The target was a DUF2617 family protein from Hymenobacteraceae, possibly a single domain of it. Its site combined a nonpolar stretch (alanine, glycine, isoleucine and proline) with charged side chains nearby. The binder was a 116-residue nanobody, numbered here sequentially rather than by an antibody scheme.

Target sequence: MSEKIYSELQHLPGLPLTKTTRLGHVQFFHFGKAHITNASGLILDVGAWTLEVACHWQLEEAGTVAIRFEDAGIPRDTQALADPTFDPLVPGSNLRDRKLQELVRHQREHLQVQQVAATPDGDIIITFANQQVLHIRPSQGVLETTAYFWRFFSNTGTQEALSFGPNGVERA

Starting nanobody: QVQLQESGGGLVQPGGSLRLSCAASGDVSRISLMGWYRQSPGKQRELVATISSDGEIRHVYSVKGRFTISRENAKNAWYLQMNSLKPEDTGVYYCHAVTIWLRKSWGQGTQVTVSS

The two are predicted to dock like this:
């Protein structure tokens, strides 16, 4: 199992983390650059590869957790602390979103993937050139309404996604 | 869903102490972050303190050193110990929880009044 994950994730080394997005509680990490043409004929800049995450994750640095999964429950800044309409589901609303935005915005040239590792329980460990570590942790749960803890796919290729779910690894 | 019920509010003199309790029921295994907010008269609700499921604690500056948030996992409960209370701490205190799917729940609130 971990060998299949490791082998597929070898598309990542050499690529930078270029963008992150979120839909509900599902986090997307976009690596590299590529172009697609949408249904309207517009050329869009996308990542070459995307890791879609519906499980626990965190960013680690120097043995500490720099971006905590649980930071999503905290309003993004001092002004938002007094906002009675705070909704952590809204992209950009919470502290975790802010930390990711600042990371990608200010450290992009230092976020090149150096190494990828995988564990038998489906964790993914991505080490960047700046020695920060993105740890994707299906072992710590999450899901709700997705069939997979995570999916890995090319935005421009025709390959089926690699998915990890409650029944293990599959292509779909 | 998670249901939350606060208790422990009341009237106290400046410099006094109170301990607020929050009991959680329902789908409590899914709580990622627990916290306390307060709403002072004429102001918007504001965060006071949080404790995450991994044990990380945060307090806002105005209460740091005076308030302590804590958690009792066996009872699905968390607490706010409020010491050295000031008139500025007067307000309605709300228990708050966020699930691992980023859904939030609120208690109904408990009144804290700091007055001589």
């Amino acid at each position: 199992m971990s060998e299949k994950i490791y082998s597929e994730l070898q598309h990542l080394p050499g690529l930078p983390l270029t963008k992150t997005t979120r839909l509900g509680h599902v986090q997307f990490f976009h690596f590299g650059k590529a172009h697609i043409t949408n249904a309207s004929g517009l050329i869009l800049d996308v990542g070459a590869w995307t890791l879609e995450v519906a499980c626990h994750w965190q960013l680690e640095e120097a043995g500490t957790v720099a971006i905590r999964f649980e930071d999503a429950g905290i309003p993004r800044d001092t002004q938002a602390l007094a906002d009675p309409t705070f909704d952590p589901l809204v992209p950009g609303s919470n502290l975790r979103d802010r930390k990711l935005q600042e990371l990608v915005r200010h450290q992009r040239e230092h976020l090149q993937v150096q190494q990828v590792a995988a564990t038998p329980d489906g964790d993914i460990i991505i080490t960047f050139a700046n020695q920060q570590v993105l740890h994707i942790r299906p072992s710590q749960g999450v899901l709700e309404t997705t069939a997979y803890f995570w999916r890995f796919f090319s935005n421009t290729g025709t390959q089926e996604a690699l998915s990890f779910g409650p029944n293990g690894v599959e292509r779909a | 869903q998670v249901q939350l019920q606060e208790s422990g509010g009341g009237l106290v003199q400046p410099g006094g102490s109170l301990r607020l309790s929050c009991a959680a029921s329902g789908d409590v295994s899914r709580i990622s972050l627990m916290g306390w907010y307060r709403q002072s008269p004429g102001k918007q609700r504001e965060l006071v303190a949080t404790i995450s499921s991994d044990g990380e604690i945060r307090h806002v500056y105005s209460v740091k050193g005076r308030f302590t948030i804590s958690r009792e996992n066996a009872k699905n409960a968390w607490y706010l110990q409020m010491n050295s209370l000031k008139p500025e701490d007067t307000g309605v205190y709300y228990c708050h929880a966020v699930t691992i799917w980023l859904r939030k729940s609120w208690g109904q609130g408990t009144q804290v009044t700091v007055s001589s």

All structures and outcomes below were computed, and none was measured experimentally.

Initially, the nanobody's CDR1 lay against target Gly73 and Ile74, CDR2 faced Arg68, Glu70 and Asp71, and CDR3 reached His25, Pro88, Val142 and Glu144. Each design mutated the current lead, beginning with this nanobody.

## Design 1: p.Lys104Phe

For p.Lys104Phe, in CDR3, predicted affinity improved. Lysine had hydrogen-bonded to the backbone of target Phe86; phenylalanine instead rested against Asp87 and Pro88, and proline's ring plausibly suited a nonpolar partner. Binder Trp106 gained contact with target Pro84, while binder Leu47 and Ser53 lost their hydrogen bonds. This became the current lead.

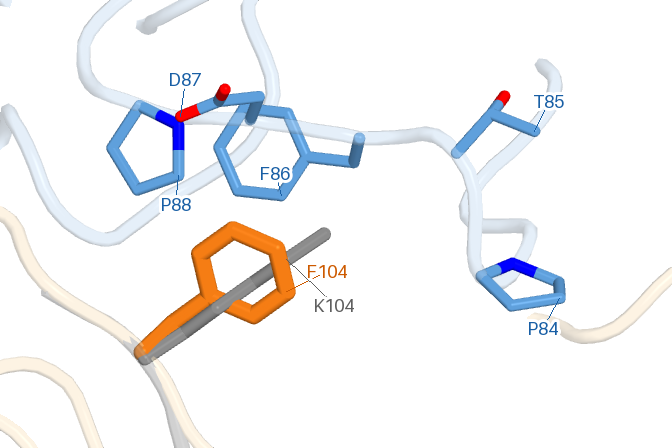
Position 104 (p.Lys104Phe) beside target Phe86, Asp87 and Pro88, with the old side chain gray, the new one orange and target residues blue. Dashes in these pictures mark polar contacts in a single prediction; the discussion ignores those that don't recur across predictions.

## Design 2: p.Ser52Ala

Against the current lead, p.Ser52Ala roughly tied on predicted affinity. Both side chains at this CDR2 position touched target Glu70, and binder Ser53 regained its hydrogen bond to that glutamate. The Ser52 hydroxyl seemed dispensable here, but the mutation was not kept.

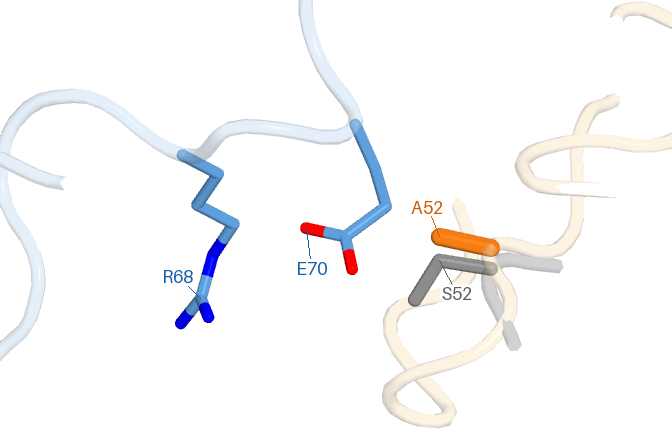
The p.Ser52Ala mutation near target Arg68 and Glu70.

## Design 3: p.Asp54Asn

The CDR2 mutation p.Asp54Asn was a large predicted regression. Aspartate had formed a salt bridge with target Arg68, despite lying near the like-charged Glu70. The neutral amide yielded no reliable model of the complex, suggesting that the bridge outweighed the repulsion.

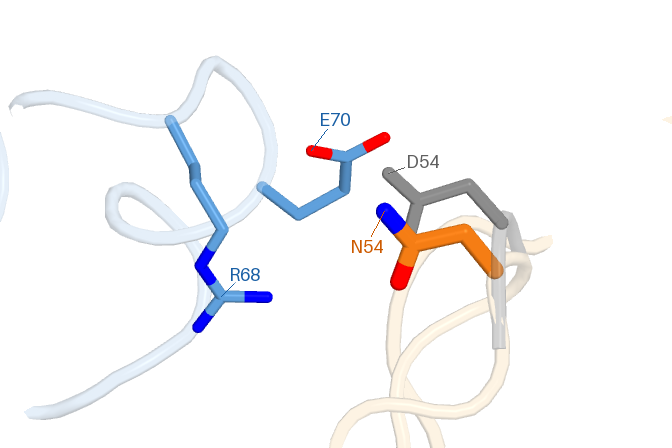
The p.Asp54Asn mutation with target Arg68 and Glu70.

## Design 4: p.Leu33Tyr

After p.Leu33Tyr, the binder was predicted to bind far more loosely. This CDR1 leucine had nestled against target Gly73 and Ile74; with tyrosine, the binder could not be placed confidently. A large ring may not have fitted so near the target's backbone.

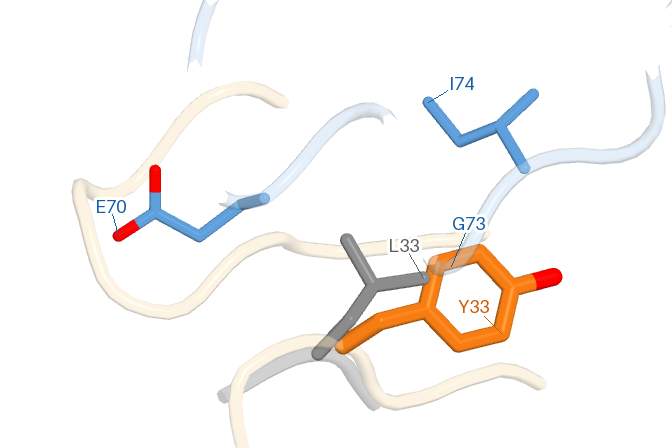
The p.Leu33Tyr mutation beside target Glu70, Gly73 and Ile74.

## Design 5: p.Asp54Glu

With p.Asp54Glu, computed affinity declined sharply. Glutamate kept the charge and remained near target Glu70, but lost the salt bridge to Arg68. Binder Arg58 also lost its bridge to target Asp71. Charge alone was apparently insufficient: one extra methylene seemed to misplace the carboxylate.

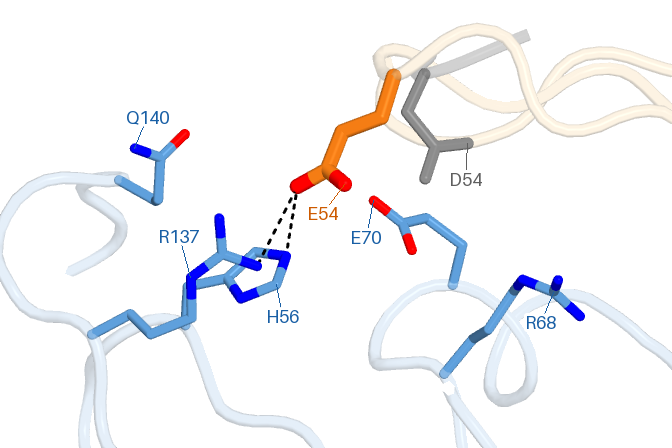
The p.Asp54Glu mutation among target His56, Arg68 and Glu70.

## Design 6: p.Arg103Met

Compared with the current lead, p.Arg103Met lost heavily on predicted affinity. The CDR3 arginine had made a salt bridge with target Glu144, which uncharged methionine could not replace. No dependable binding arrangement emerged, so this pair probably helped anchor the loop.

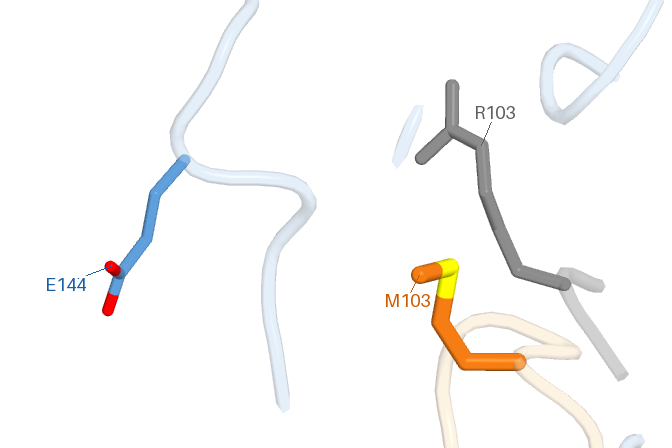
The p.Arg103Met mutation opposite target Glu144.

## Design 7: p.Ser53Tyr

The p.Ser53Tyr design was a predicted step down. In the current lead, this CDR2 serine only grazed target Glu70. Tyrosine found no consistent partner, and binder Trp106 left target Pro84. The added bulk apparently bought nothing, while removing a small hydrogen-bond donor.

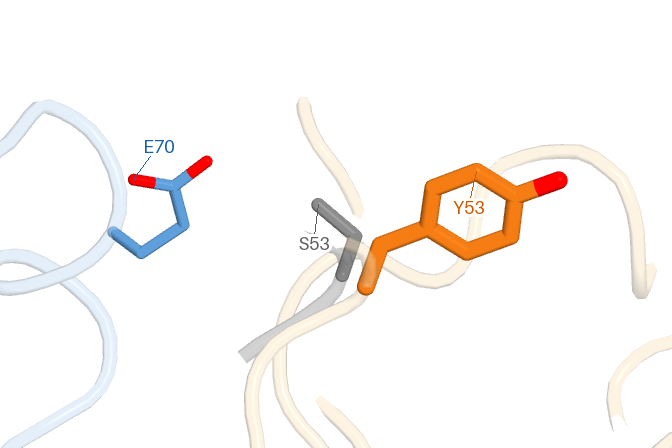
The p.Ser53Tyr mutation near target Glu70.

## Design 8: p.Phe104Ile

After p.Phe104Ile, the binder was expected to bind about as before. Isoleucine kept the contact with target Pro88 and exchanged Asp87 for Phe86, suggesting that an aromatic ring was unnecessary. The current lead retained phenylalanine.

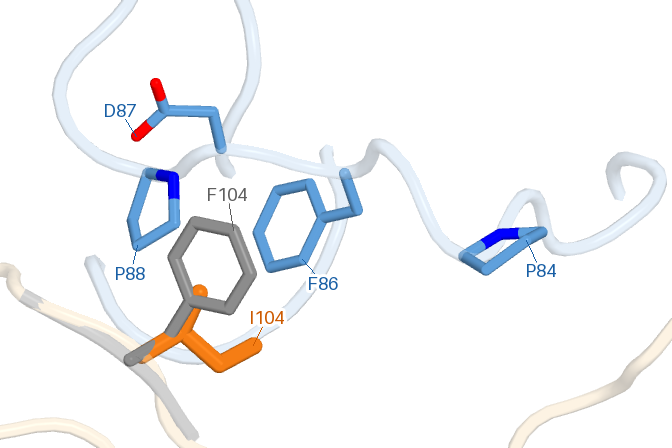
The p.Phe104Ile mutation alongside target Phe86, Asp87 and Pro88.

## Design 9: p.Asp54Tyr and p.Leu102Ser

With p.Asp54Tyr and p.Leu102Ser together, predicted affinity fell steeply, and the modelled complex was unreliable. The first removed the acid paired with target Arg68. The second shrank a CDR3 leucine that had sat against target His25, Ala72, Pro88 and Leu89. Either could have been responsible.

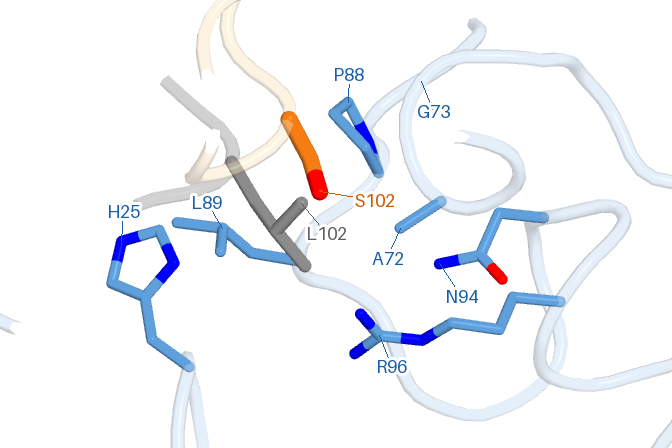
The p.Leu102Ser mutation amid target His25, Ala72, Pro88 and Leu89.

## Design 10: p.Leu102Phe

Against the current lead, p.Leu102Phe lost by a wide margin on computed affinity. Leucine's fit among target His25, Ala72, Pro88 and Leu89 gave way to an uncertain placement of the binder. Phenylalanine was also nonpolar, so its broad, rigid shape was the likelier problem.

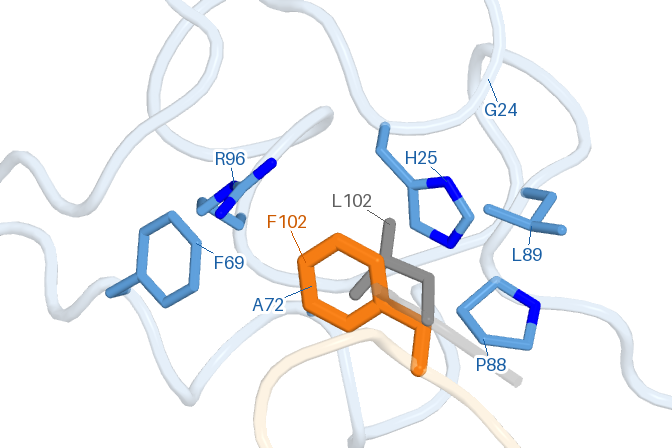
The p.Leu102Phe mutation surrounded by target His25, Ala72, Pro88 and Leu89.

## Design 11: p.Thr50Asp

The CDR2 mutation p.Thr50Asp was a major predicted setback. Threonine had only brushed target Ile74, yet aspartate left no trustworthy model. So light a contact hardly explained this, though burying a charge beside isoleucine could have been costly.

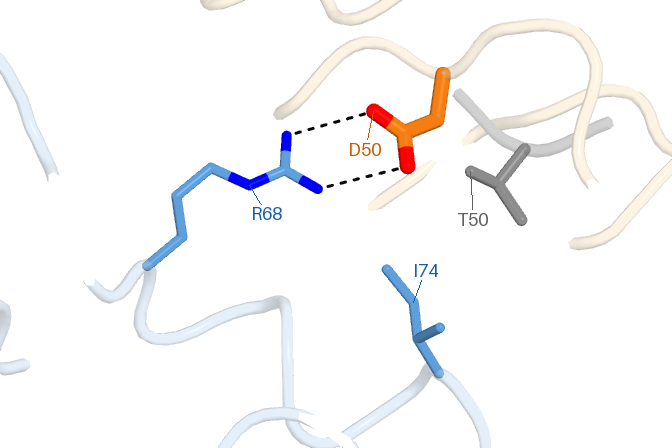
The p.Thr50Asp mutation near target Arg68 and Ile74.

## Design 12: p.His96Ile

After p.His96Ile, at the base of CDR3, the binder was predicted to bind more loosely. Histidine had leaned on target Phe86, whereas isoleucine made no lasting contact. Binder Val98, Phe104 and Trp106 also lost contacts with target Pro88, Asp87 and Pro84, respectively, hinting that histidine supported this whole edge.

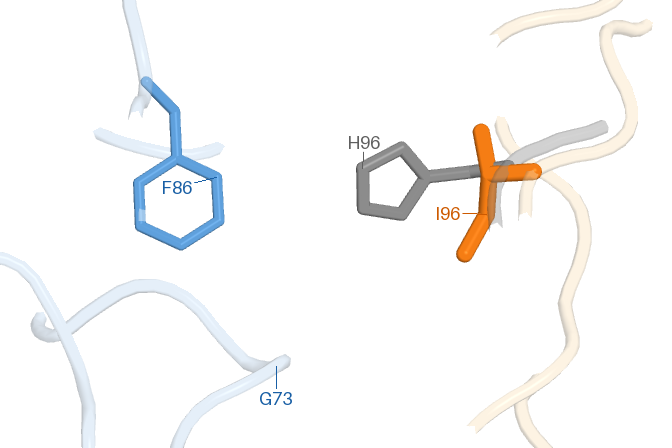
The p.His96Ile mutation with target Gly73 and Phe86.

## Design 13: p.Leu33Val

For p.Leu33Val, predicted affinity improved greatly. Valine kept target Gly73 but touched Glu70 in place of Ile74. Binder Ser52 and Ser53 gained hydrogen bonds to target Arg68 and Glu70, respectively, although Trp106 lost Pro84. The shorter side chain may have let CDR2 settle closer, consistent with tyrosine's poor showing. This became the current lead.

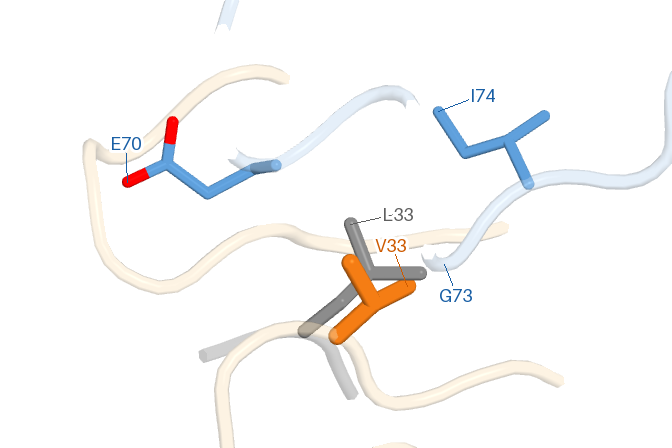
The p.Leu33Val mutation beside target Glu70, Gly73 and Ile74.

## Design 14: p.Ser32Thr and p.Phe104Ile

Against the new lead, p.Ser32Thr with p.Phe104Ile lost on predicted affinity. CDR1 threonine, like serine, scarcely reached target Glu70, and isoleucine again traded Asp87 for Phe86. Binder Tyr37 lost target Pro75, and binder His96 lost Phe86. Isoleucine's earlier neutrality cast suspicion on threonine, but that result came from a different lead.

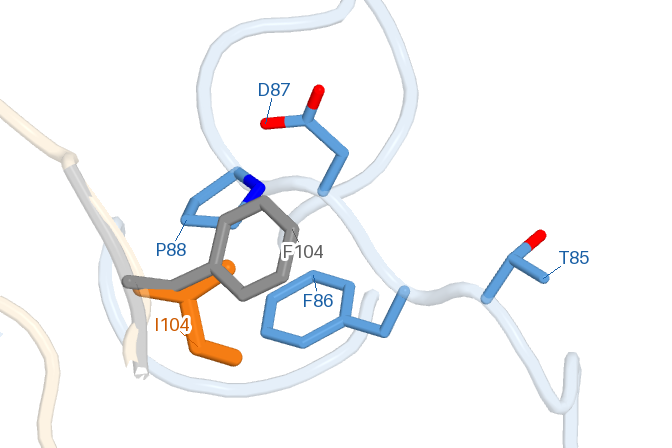
The p.Phe104Ile mutation next to target Phe86, Asp87 and Pro88.

## Design 15: p.Ser52Glu and p.Asp54Asn

Combining p.Ser52Glu and p.Asp54Asn produced a large predicted regression. Glu52 replaced serine's hydrogen bond to target Arg68 with a salt bridge, but sat near the acidic Glu70 and Asp71. Asn54 only skimmed Arg68, and binder Ser53 lost its hydrogen bond. Relocating the acid apparently could not substitute for Asp54.

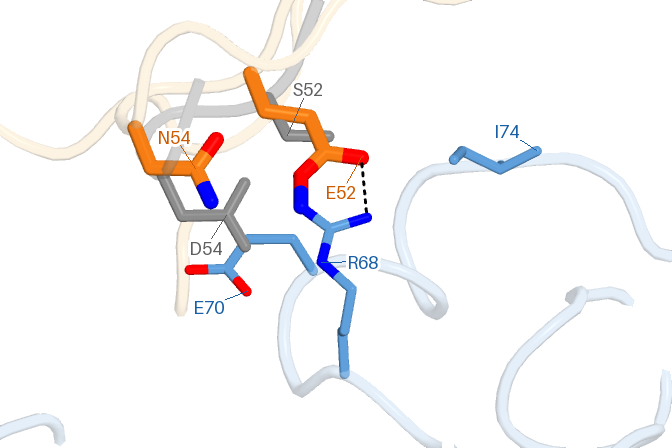
The p.Ser52Glu and p.Asp54Asn mutations facing target Arg68 and Glu70.

## Design 16: p.Phe104Tyr

After p.Phe104Tyr, binding was expected to stay much the same. Tyrosine met target Asp87 and Pro88 as phenylalanine had, with no new hydrogen bond from its hydroxyl. The current lead stood.

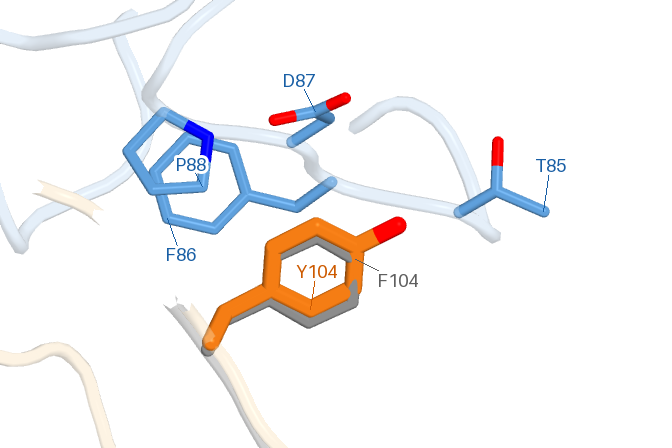
The p.Phe104Tyr mutation against target Asp87 and Pro88.

## Design 17: p.Ser32Lys and p.Ile100Tyr

With p.Ser32Lys and p.Ile100Tyr, computed affinity dropped markedly. Lysine touched target Glu70 more fully than serine, but formed no salt bridge. In CDR3, isoleucine's packing against target Val142 gave way to tyrosine's contacts with Phe69 and Gly141 and backbone hydrogen bonds to His56 and Val142. Binder Arg103 lost its bridge to Glu144, perhaps outweighing these gains; neither mutation was tested alone.

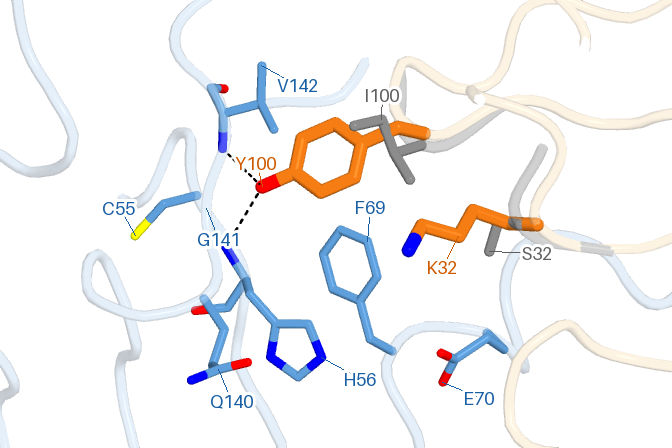
The p.Ile100Tyr and p.Ser32Lys mutations with target His56, Phe69, Glu70 and Val142.

## Design 18: p.Leu102Met and p.Phe104Ala

Against the current lead, p.Leu102Met with p.Phe104Ala won on predicted affinity. Methionine kept leucine's partners and also reached target Arg22, while alanine retained Pro88 but gave up Asp87. Binder Ser52 lost its hydrogen bond to Arg68. A flexible chain may have fitted where phenylalanine's ring had not, but the credit belonged to the pair, and both mutations were kept.

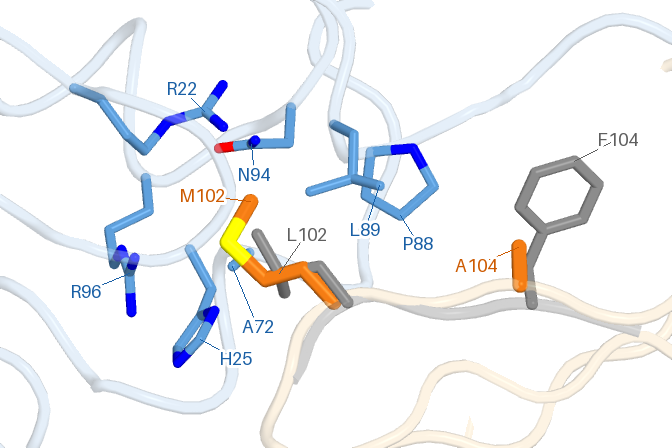
The p.Leu102Met and p.Phe104Ala mutations near target Arg22, His25, Pro88 and Leu89.

That design was the best overall. It carried p.Leu33Val, p.Leu102Met and p.Lys104Ala relative to the start, was predicted to bind far better, and had a confidently modelled interface.

Final nanobody: QVQLQESGGGLVQPGGSLRLSCAASGDVSRISVMGWYRQSPGKQRELVATISSDGEIRHVYSVKGRFTISRENAKNAWYLQMNSLKPEDTGVYYCHAVTIWMRASWGQGTQVTVSS

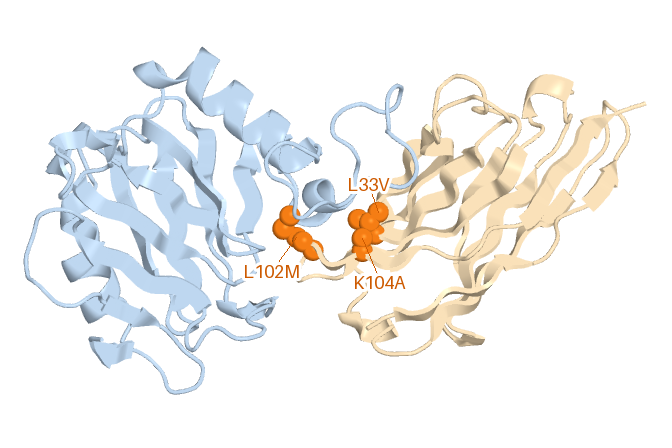
The final complex, with the target pale blue, the binder pale orange and side chains differing from the start as orange spheres.

For this target, the predictions favored a closely fitted nonpolar center flanked by precisely placed charges. The charges were binder Asp54, facing target Arg68, and binder Arg103, facing Glu144. The center called for a compact side chain such as valine at binder position 33, over target Gly73, and leucine or methionine at 102, among target His25, Ala72, Pro88 and Leu89. Binder His96 against target Phe86 and Ser53 beside Glu70 were worth keeping. Ile100 and Trp101 also held target Val142, though neither was varied alone. Position 104 was permissive, accepting several uncharged side chains against Pro88.

The predictions disfavored aromatic rings at binder positions 33, 53 and 102, an acid at 50, neutralizing or lengthening Asp54, and removing the charge at 103.